The starting design is a nanobody modelled against a prolyl hydroxylase family protein from Burkholderiales. Every structure and binding effect described here comes from computation rather than measurement.

Target sequence: MYYPTGAGSEPHHDYLAPTNAANRESIARSGQRVSTLVTYLNDVPEGGQTVFPQLGLAVSPIRGNACYFEYGDGKGGVDARSLHASAAVIRGEKWVMTKWMRERRFVAAGSQNSIR

Starting nanobody: QVQLQESGGGLVQAGGSLRLSCAASGGTISRLDMAWFRQAPGKAREFAAGIFWVGGFTDYEDSVKGRFTISRDNAKNTMYLQMNSLKPEDTAVYYCAAKRAPPVYRLGREEQYDYWGKGTQVTVSS

Predicted structure:
Amino acid sequence: MYYPTGAGSEPHHDYLAPTNAANRESIARSGQRVSTLVTYLNDVPEGGQTVFPQLGLAVSPIRGNACYFEYGDGKGGVDARSLHASAAVIRGEKWVMTKWMRERRFVAAGSQNSIR
Amino acid sequence: QVQLQESGGGLVQAGGSLRLSCAASGGTISRLDMAWFRQAPGKAREFAAGIFWVGGFTDYEDSVKGRFTISRDNAKNTMYLQMNSLKPEDTAVYYCAAKRAPPVYRLGREEQYDYWGKGTQVTVSS
Repeated sequence: MYYPTGAGSEPHHDYLAPTNAANRESIARSGQRVSTLVTYLNDVPEGGQTVFPQLGLAVSPIRGNACYFEYGDGKGGVDARSLHASAAVIRGEKWVMTKWMRERRFVAAGSQNSIR
Repeated sequence: QVQLQESGGGLVQAGGSLRLSCAASGGTISRLDMAWFRQAPGKAREFAAGIFWVGGFTDYEDSVKGRFTISRDNAKNTMYLQMNSLKPEDTAVYYCAAKRAPPVYRLGREEQYDYWGKGTQVTVSS
């Protein structure tokens, strides 16, 4: 993921809402997203924090650091505390690697030919 | 180097409103996280409201959420706390505080704040 100077994101959840066909297909194929790992690939001179407003928490983008969060509420919904945004990059640019972990859907590889 | 001065405190009846101001001098607040802390008589100082410099995101202690609103005006170098529906339990000395952003930080962590005002008294009568 790349954020040029001036770029950021609105507050959001990484949980896939089943409100469009692409999300419903993704959930059906690979399961719902359950957690996120954000790895910061570079230092951002100014701005670009990952902010969790419901927690009053911010994480500055420092090369090699990572931010991990889970968003299940234990009842099949999303934990409101996982709401997050990327604050605008004021100076420089921001590169992150994002990994979304999914609930497991498939059996082990030794039985792949029996799944159609 | 940054100096903070609170104003707007005073005596108000329960249910009333006050607006606190925190004027800064000796430096700009545009890159500072800011917060209001309060200390009731005989109690430890505690977080009330905070605002991140990035994106203007805010956080509130549960007991003031919905009644207090923190805001900032970088052009006037001033932070505000609008306090509505005041209760006798809100009686305290209110301090403004400011800090630069460390790598991982929370608005409510008192020990992370570098600059503090001298406080302004708010008294809510029943």

Residues are numbered sequentially along each chain, not by an antibody scheme. The nanobody's CDR3 runs along a target strand and the loop after it, making backbone hydrogen bonds to Gly56, Ala58 and Ser60. From CDR2, Phe52 and Phe57 flank the target's Val51, while Trp53 rests on the target's Ile90. In CDR1, Arg31 forms a salt bridge with the target's Glu46.

Each trial makes substitutions in the nanobody and is compared with the template, the best design so far.

## Trial 1: Positions 31 and 52

Q: What happens with R31K in CDR1 and F52L in CDR2?

A: The pair is expected to hurt, so the template stays. In the template, Arg31 pairs with the target's Glu46, and Phe52 lies against the target's Val51, Gly56, Leu57 and Ala58. Lysine keeps the charge, whereas leucine gives up the broad ring. The variant has no reliable pose, so its contacts are unknown.

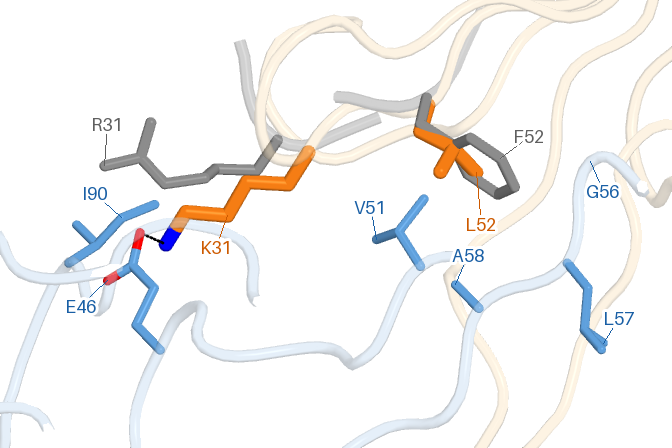
R31K and F52L near the target's Glu46, Val51 and Gly56 to Ala58, with old side chains gray, new ones orange and target residues blue. In every panel, a dashed line is a polar contact in that particular model; only those that persist from model to model count as bonds in the text.

## Trial 2: Position 103

Q: How does P103F in CDR3 fare?

A: It is predicted to bind more weakly and is dropped. Pro103 makes a backbone hydrogen bond with the target's Ser60 and nestles against its Ile62. Phenylalanine is bulkier and lacks proline's backbone constraint, either of which might unsettle the loop, but no dependable pose shows how.

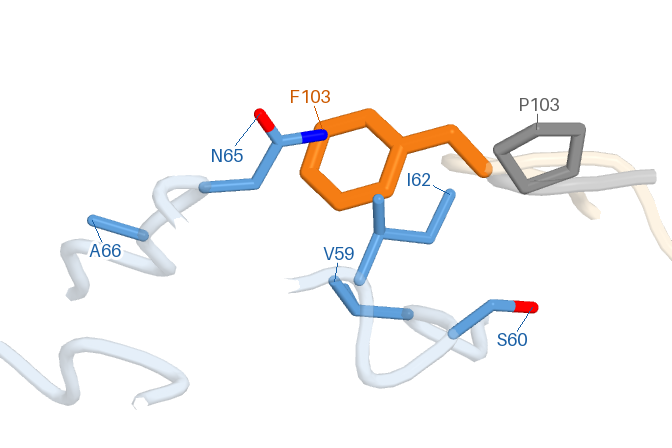
P103F beside the target's Val59, Ser60 and Ile62.

## Trial 3: Positions 52 and 57

Q: What do F52T and F57Y do in CDR2?

A: The predicted effect is negative, and neither is kept. Phe52 covers the target strand, while Phe57 touches the target's Pro11, Val51, Pro53 and Ala85. Threonine removes much nonpolar surface, a more drastic change than tyrosine's added hydroxyl. The variant's placement is uncertain, and the two effects cannot be separated.

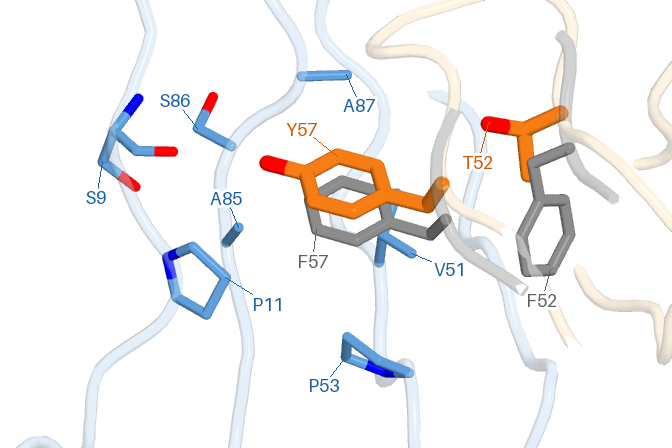
F52T and F57Y near the target's Pro11, Val51, Pro53 and Ala85.

## Trial 4: Position 99

Q: What comes of K99M in CDR3?

A: This substitution is expected to help and enters the template. Neither lysine nor methionine here touches the target consistently, so contacts do not explain the gain. An uncharged side chain may support the loop better.

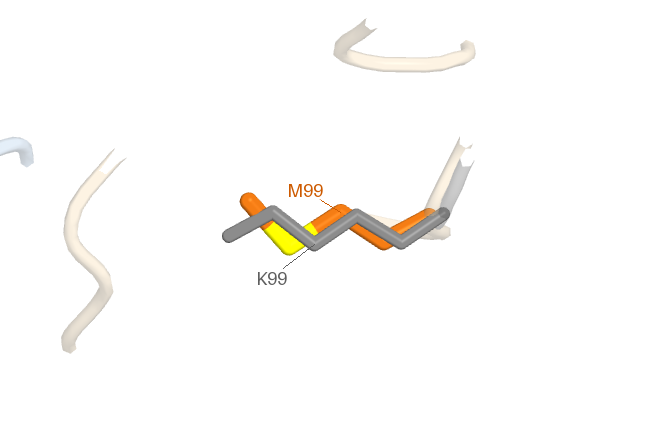
K99M, with no target residue close enough to be drawn.

## Trial 5: Positions 31 and 52

Q: How do R31K and F52L behave with Met99 in place?

A: The variant is predicted to bind much more weakly and is set aside. Lys31 touches the target's Glu46 without arginine's salt bridge and approaches the like-charged target Arg91. Leu52 reaches only the target's Val51, leaving Gly56 to Ala58.

Neighbors shift too. The nanobody's Trp53 and Phe57 lose the target's Ile90 and Pro53, respectively, while its Val54 picks up Gly47 and Ile90 and Phe57 picks up Ala87. These new contacts apparently do not compensate.

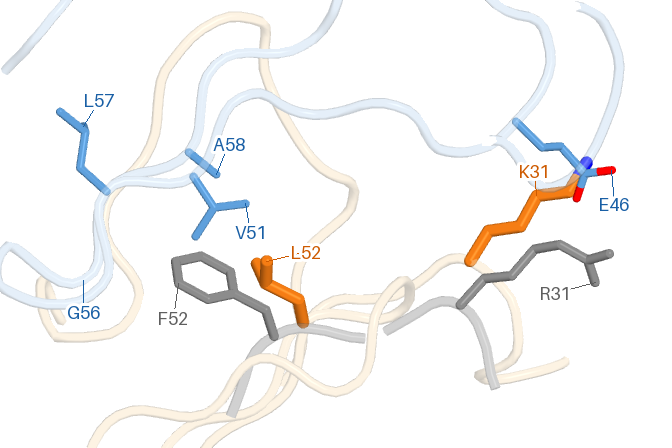
R31K and F52L beside the target's Glu46, Val51 and Gly56 to Ala58.

## Trial 6: Positions 102 and 106

Q: What follows from P102R and R106L in CDR3?

A: Together they have a positive predicted effect, and both carry forward. Arg102 keeps proline's backbone hydrogen bond to the target's Ser60. Leu106 gives up arginine's hydrogen bond to the backbone of the target's Leu55 but still lies against Leu57. A nonpolar partner plausibly suits that leucine, though neither substitution is tested alone.

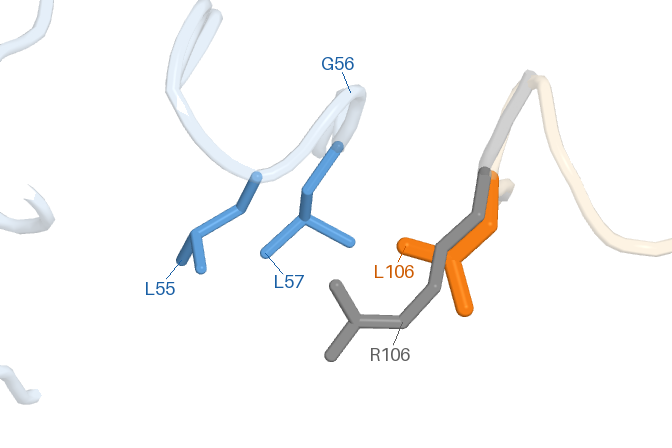
R106L near the target's Leu55, Gly56 and Leu57.

## Trial 7: Position 107

Q: What does L107M do in CDR3?

A: It is expected to hurt, so leucine stays. Methionine preserves the backbone hydrogen bond with the target's Gly56 and adds packing against it. The contacts do not account for the loss, though methionine's greater flexibility could carry a cost.

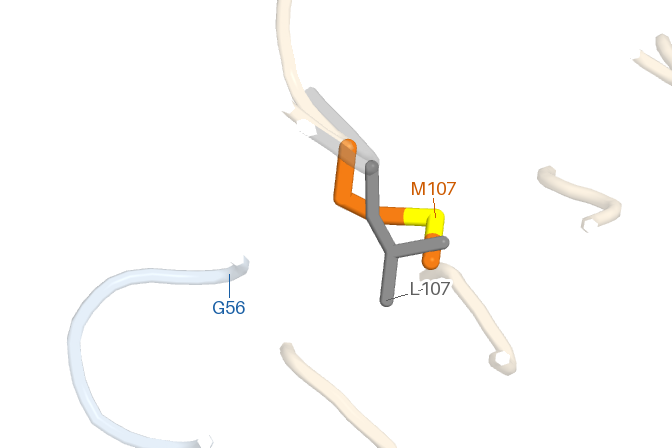
L107M next to the target's Gly56.

## Trial 8: Positions 108 and 110

Q: How do G108S and E110A in CDR3 turn out?

A: Tighter binding is predicted, and the template takes both. Neither position has a lasting target contact before or after. Replacing a flexible glycine or removing a negative charge might act indirectly, but the cause is unresolved.

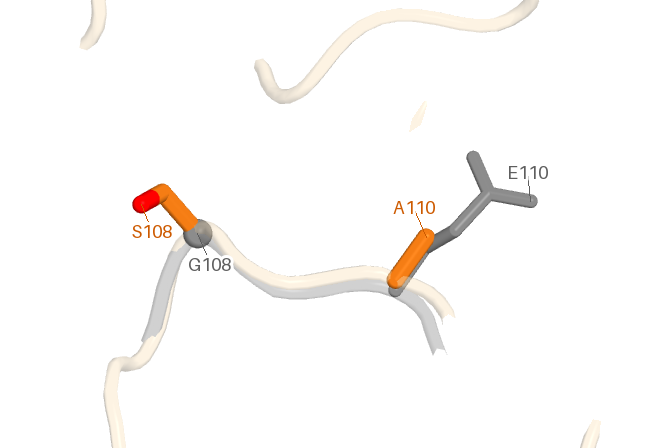
G108S and E110A, with no target residue near enough to appear.

## Trial 9: Positions 31 and 57

Q: What about R31K in CDR1 with F57I in CDR2?

A: The predicted effect is negative, leaving the template unchanged. This time Lys31 retains both the packing and the salt bridge with the target's Glu46. Ile57 holds the target's Val51 and Pro53 but loses Pro11 and Ala85, and the nanobody's Val54 loses the target's Gln49. The missing ring is the likelier cause, since isoleucine cannot span as much surface.

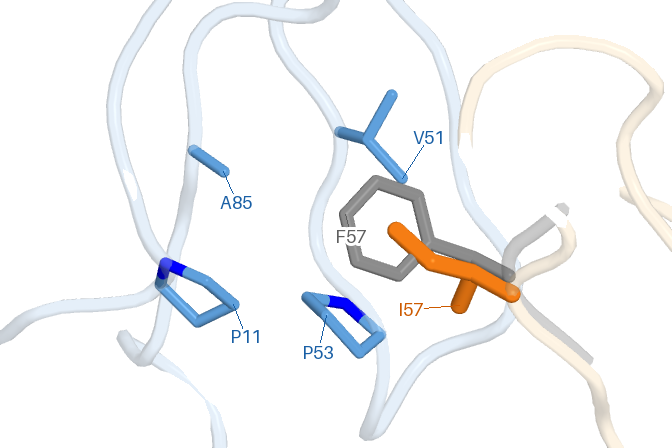
F57I among the target's Pro11, Val51, Pro53 and Ala85.

## Trial 10: Positions 31, 34 and 57

Q: What happens with R31G and M34V in CDR1, plus F57Y in CDR2?

A: The combination is predicted to bind more tightly and becomes the template. Gly31 only grazes the target's Glu46, so the salt bridge is gone, but the nanobody's Trp53 switches from packing against that glutamate to hydrogen bonding with it. Position 34 remains without steady target contact. Tyr57 keeps the target's Pro11, Val51 and Pro53, though not Ala85.

No single substitution can take the credit. Still, the salt bridge is dispensable in this model, and tyrosine's acceptability here casts suspicion on F52T in trial 3.

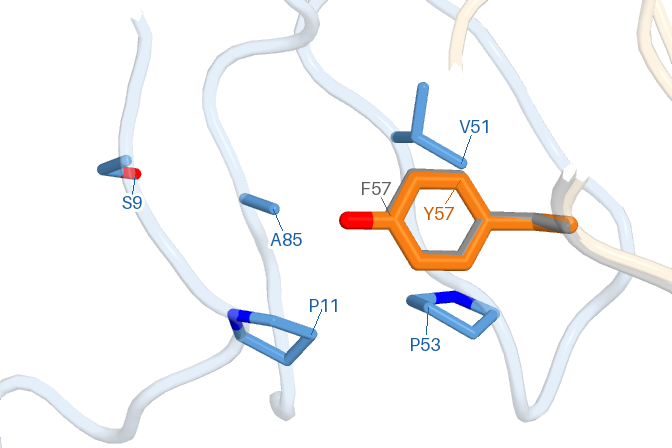
F57Y near the target's Ser9, Pro11, Val51, Pro53 and Ala85.

## Trial 11: Position 58

Q: What does T58I in CDR2 bring?

A: Predicted binding is essentially unchanged, and threonine stays. Both side chains merely brush the target's Pro53, so the added nonpolar surface probably has little to work with.

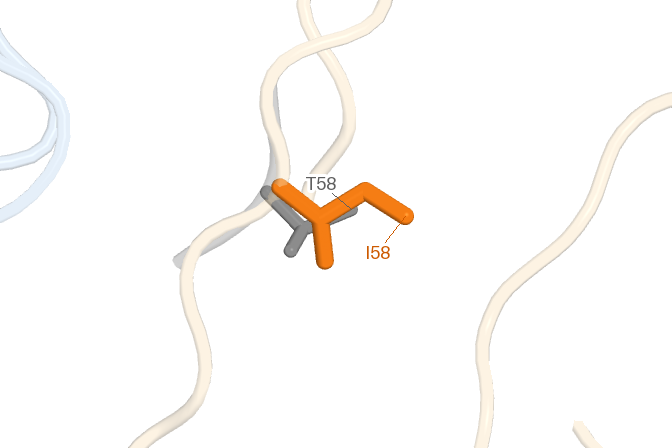
T58I, with no target residue within drawing range.

## Trial 12: Positions 104 and 105

Q: How do V104S and Y105T in CDR3 fare?

A: They are expected to hurt and are not adopted. Val104 skims the target's Leu57, Ala58 and Val59, whereas serine no longer reaches Val59. Thr105 keeps the backbone hydrogen bond with the target's Ala58 but loses tyrosine's packing on Ala58 and Gln49. The nanobody's Trp53 also leaves the target's Ile90. This suggests that backbone pairing needs support from side-chain packing.

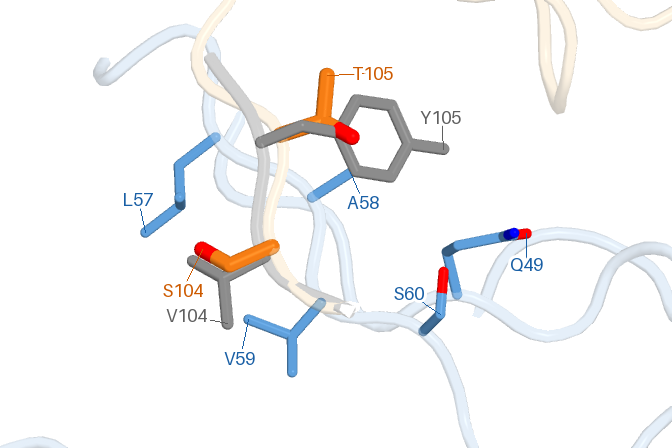
V104S and Y105T beside the target's Gln49 and Leu57 to Ser60.

## Trial 13: Positions 52 and 104

Q: What results from F52I in CDR2 and V104F in CDR3?

A: The predicted effect is strongly negative, and the template stands. Ile52 touches only the target's Gly56, losing Val51, Leu57 and Ala58. Phe104 settles against the target's Leu57, which valine only skimmed. As with leucine at 52, a branched side chain seems unable to replace the flat ring, although V104F may contribute.

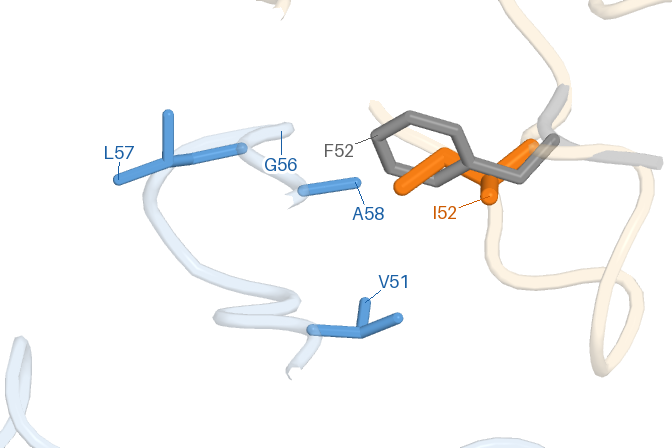
F52I facing the target's Val51, Gly56, Leu57 and Ala58.

## Trial 14: Positions 57 and 107

Q: What do Y57D in CDR2 and L107V in CDR3 do?

A: Much weaker binding is predicted, so both are discarded. Asp57 loses the target's Pro11 and Pro53 and scarcely reaches Val51, while the nanobody's Phe52 comes away from the target's Gly56 to Ala58. Val107 keeps the backbone hydrogen bond with Gly56 and adds packing there. The likely problem is a short, charged side chain facing a nonpolar patch.

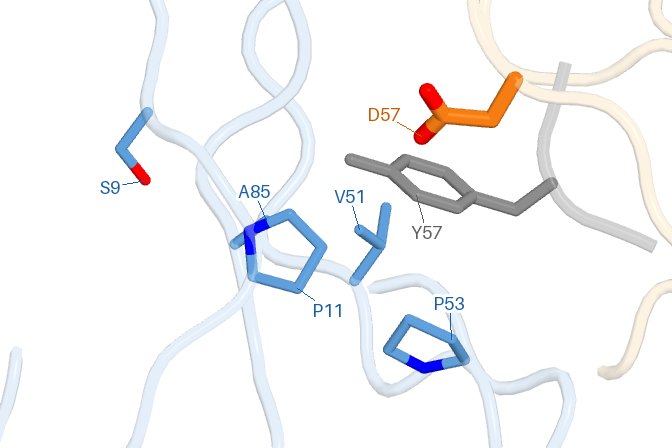
Y57D near the target's Pro11, Val51 and Pro53.

## Trial 15: Position 107

Q: How does L107I in CDR3 compare?

A: The predicted effect is about neutral, and leucine remains. Isoleucine maintains the backbone hydrogen bond with the target's Gly56 and packs against it, while the nanobody's Asp59 loses its contact there. The two changes may offset each other.

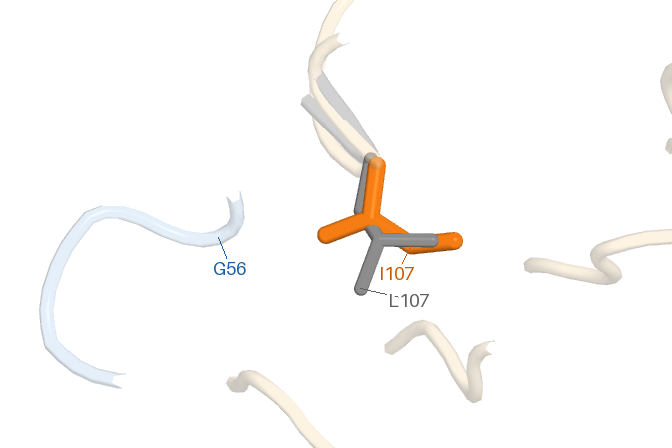
L107I beside the target's Gly56.

## Trial 16: Positions 54, 105 and 107

Q: What comes of V54L in CDR2 with Y105L and L107T in CDR3?

A: They are expected to hurt badly, and none is kept. In the template, Val54 fits against the target's Gln49 and Ala87, Tyr105 packs on Gln49 and pairs with Ala58, and Leu107 pairs with Gly56. The variant enlarges the first, removes the second's ring and makes the third polar. Without a trustworthy pose, the loss cannot be assigned among them.

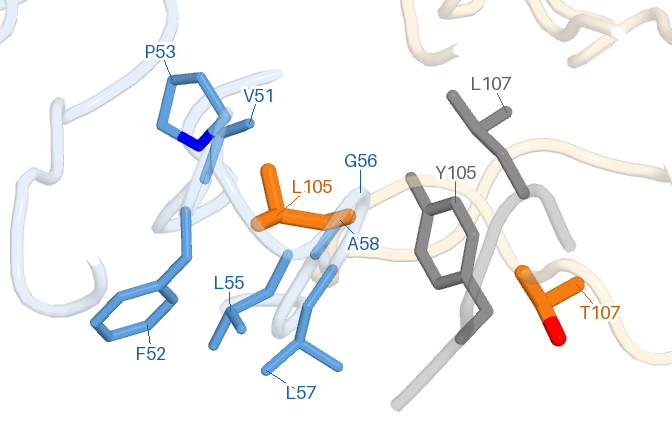
Y105L and L107T, overlaid on the earlier design's pose, near the target's Val51 and Leu55 to Ala58.

## The resulting design

The best design is the template from trial 10, carrying R31G, M34V, F57Y, K99M, P102R, R106L, G108S and E110A. It is predicted to bind much more tightly than the start, with a confidently modelled interface.

Final nanobody: QVQLQESGGGLVQAGGSLRLSCAASGGTISGLDVAWFRQAPGKAREFAAGIFWVGGYTDYEDSVKGRFTISRDNAKNTMYLQMNSLKPEDTAVYYCAAMRARPVYLLSRAEQYDYWGKGTQVTVSS

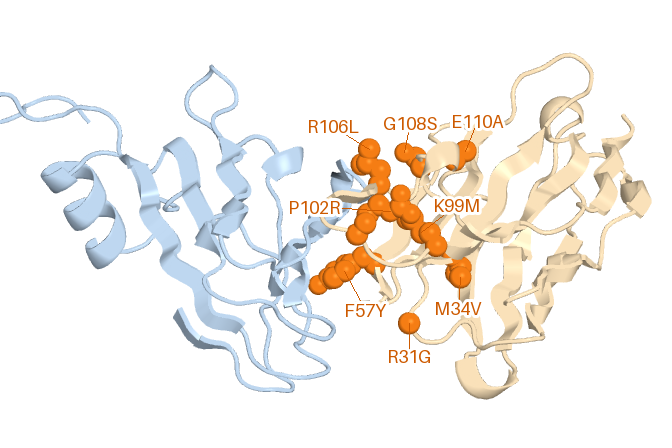
The whole final complex, with the target pale blue, the nanobody pale orange and side chains that differ from the start as orange spheres.

## What this target wants

The predictions favor a CDR3 whose backbone pairs with the target's Gly56, Ala58 and Ser60. Along that loop they favor proline at 103, tyrosine at 105, and leucine or isoleucine at 107. Leu106, against the target's Leu57, is favored in combination with Arg102.

In CDR2, they favor aromatic rings around the target's Val51: phenylalanine at 52, and tyrosine or phenylalanine at 57. The nanobody's Val54 covers the target's Gln49 and Ala87, and its Trp53 reaches Ile90 and Glu46, with no positive charge needed at 31. Met99 and the Ser108 and Ala110 pair appear to help indirectly.

The predictions argue against phenylalanine at 103, methionine at 107 and, above all, removing the rings at 52, 57 or 105. Every variant lacking one of those rings is predicted to bind more weakly, although each carries other substitutions too.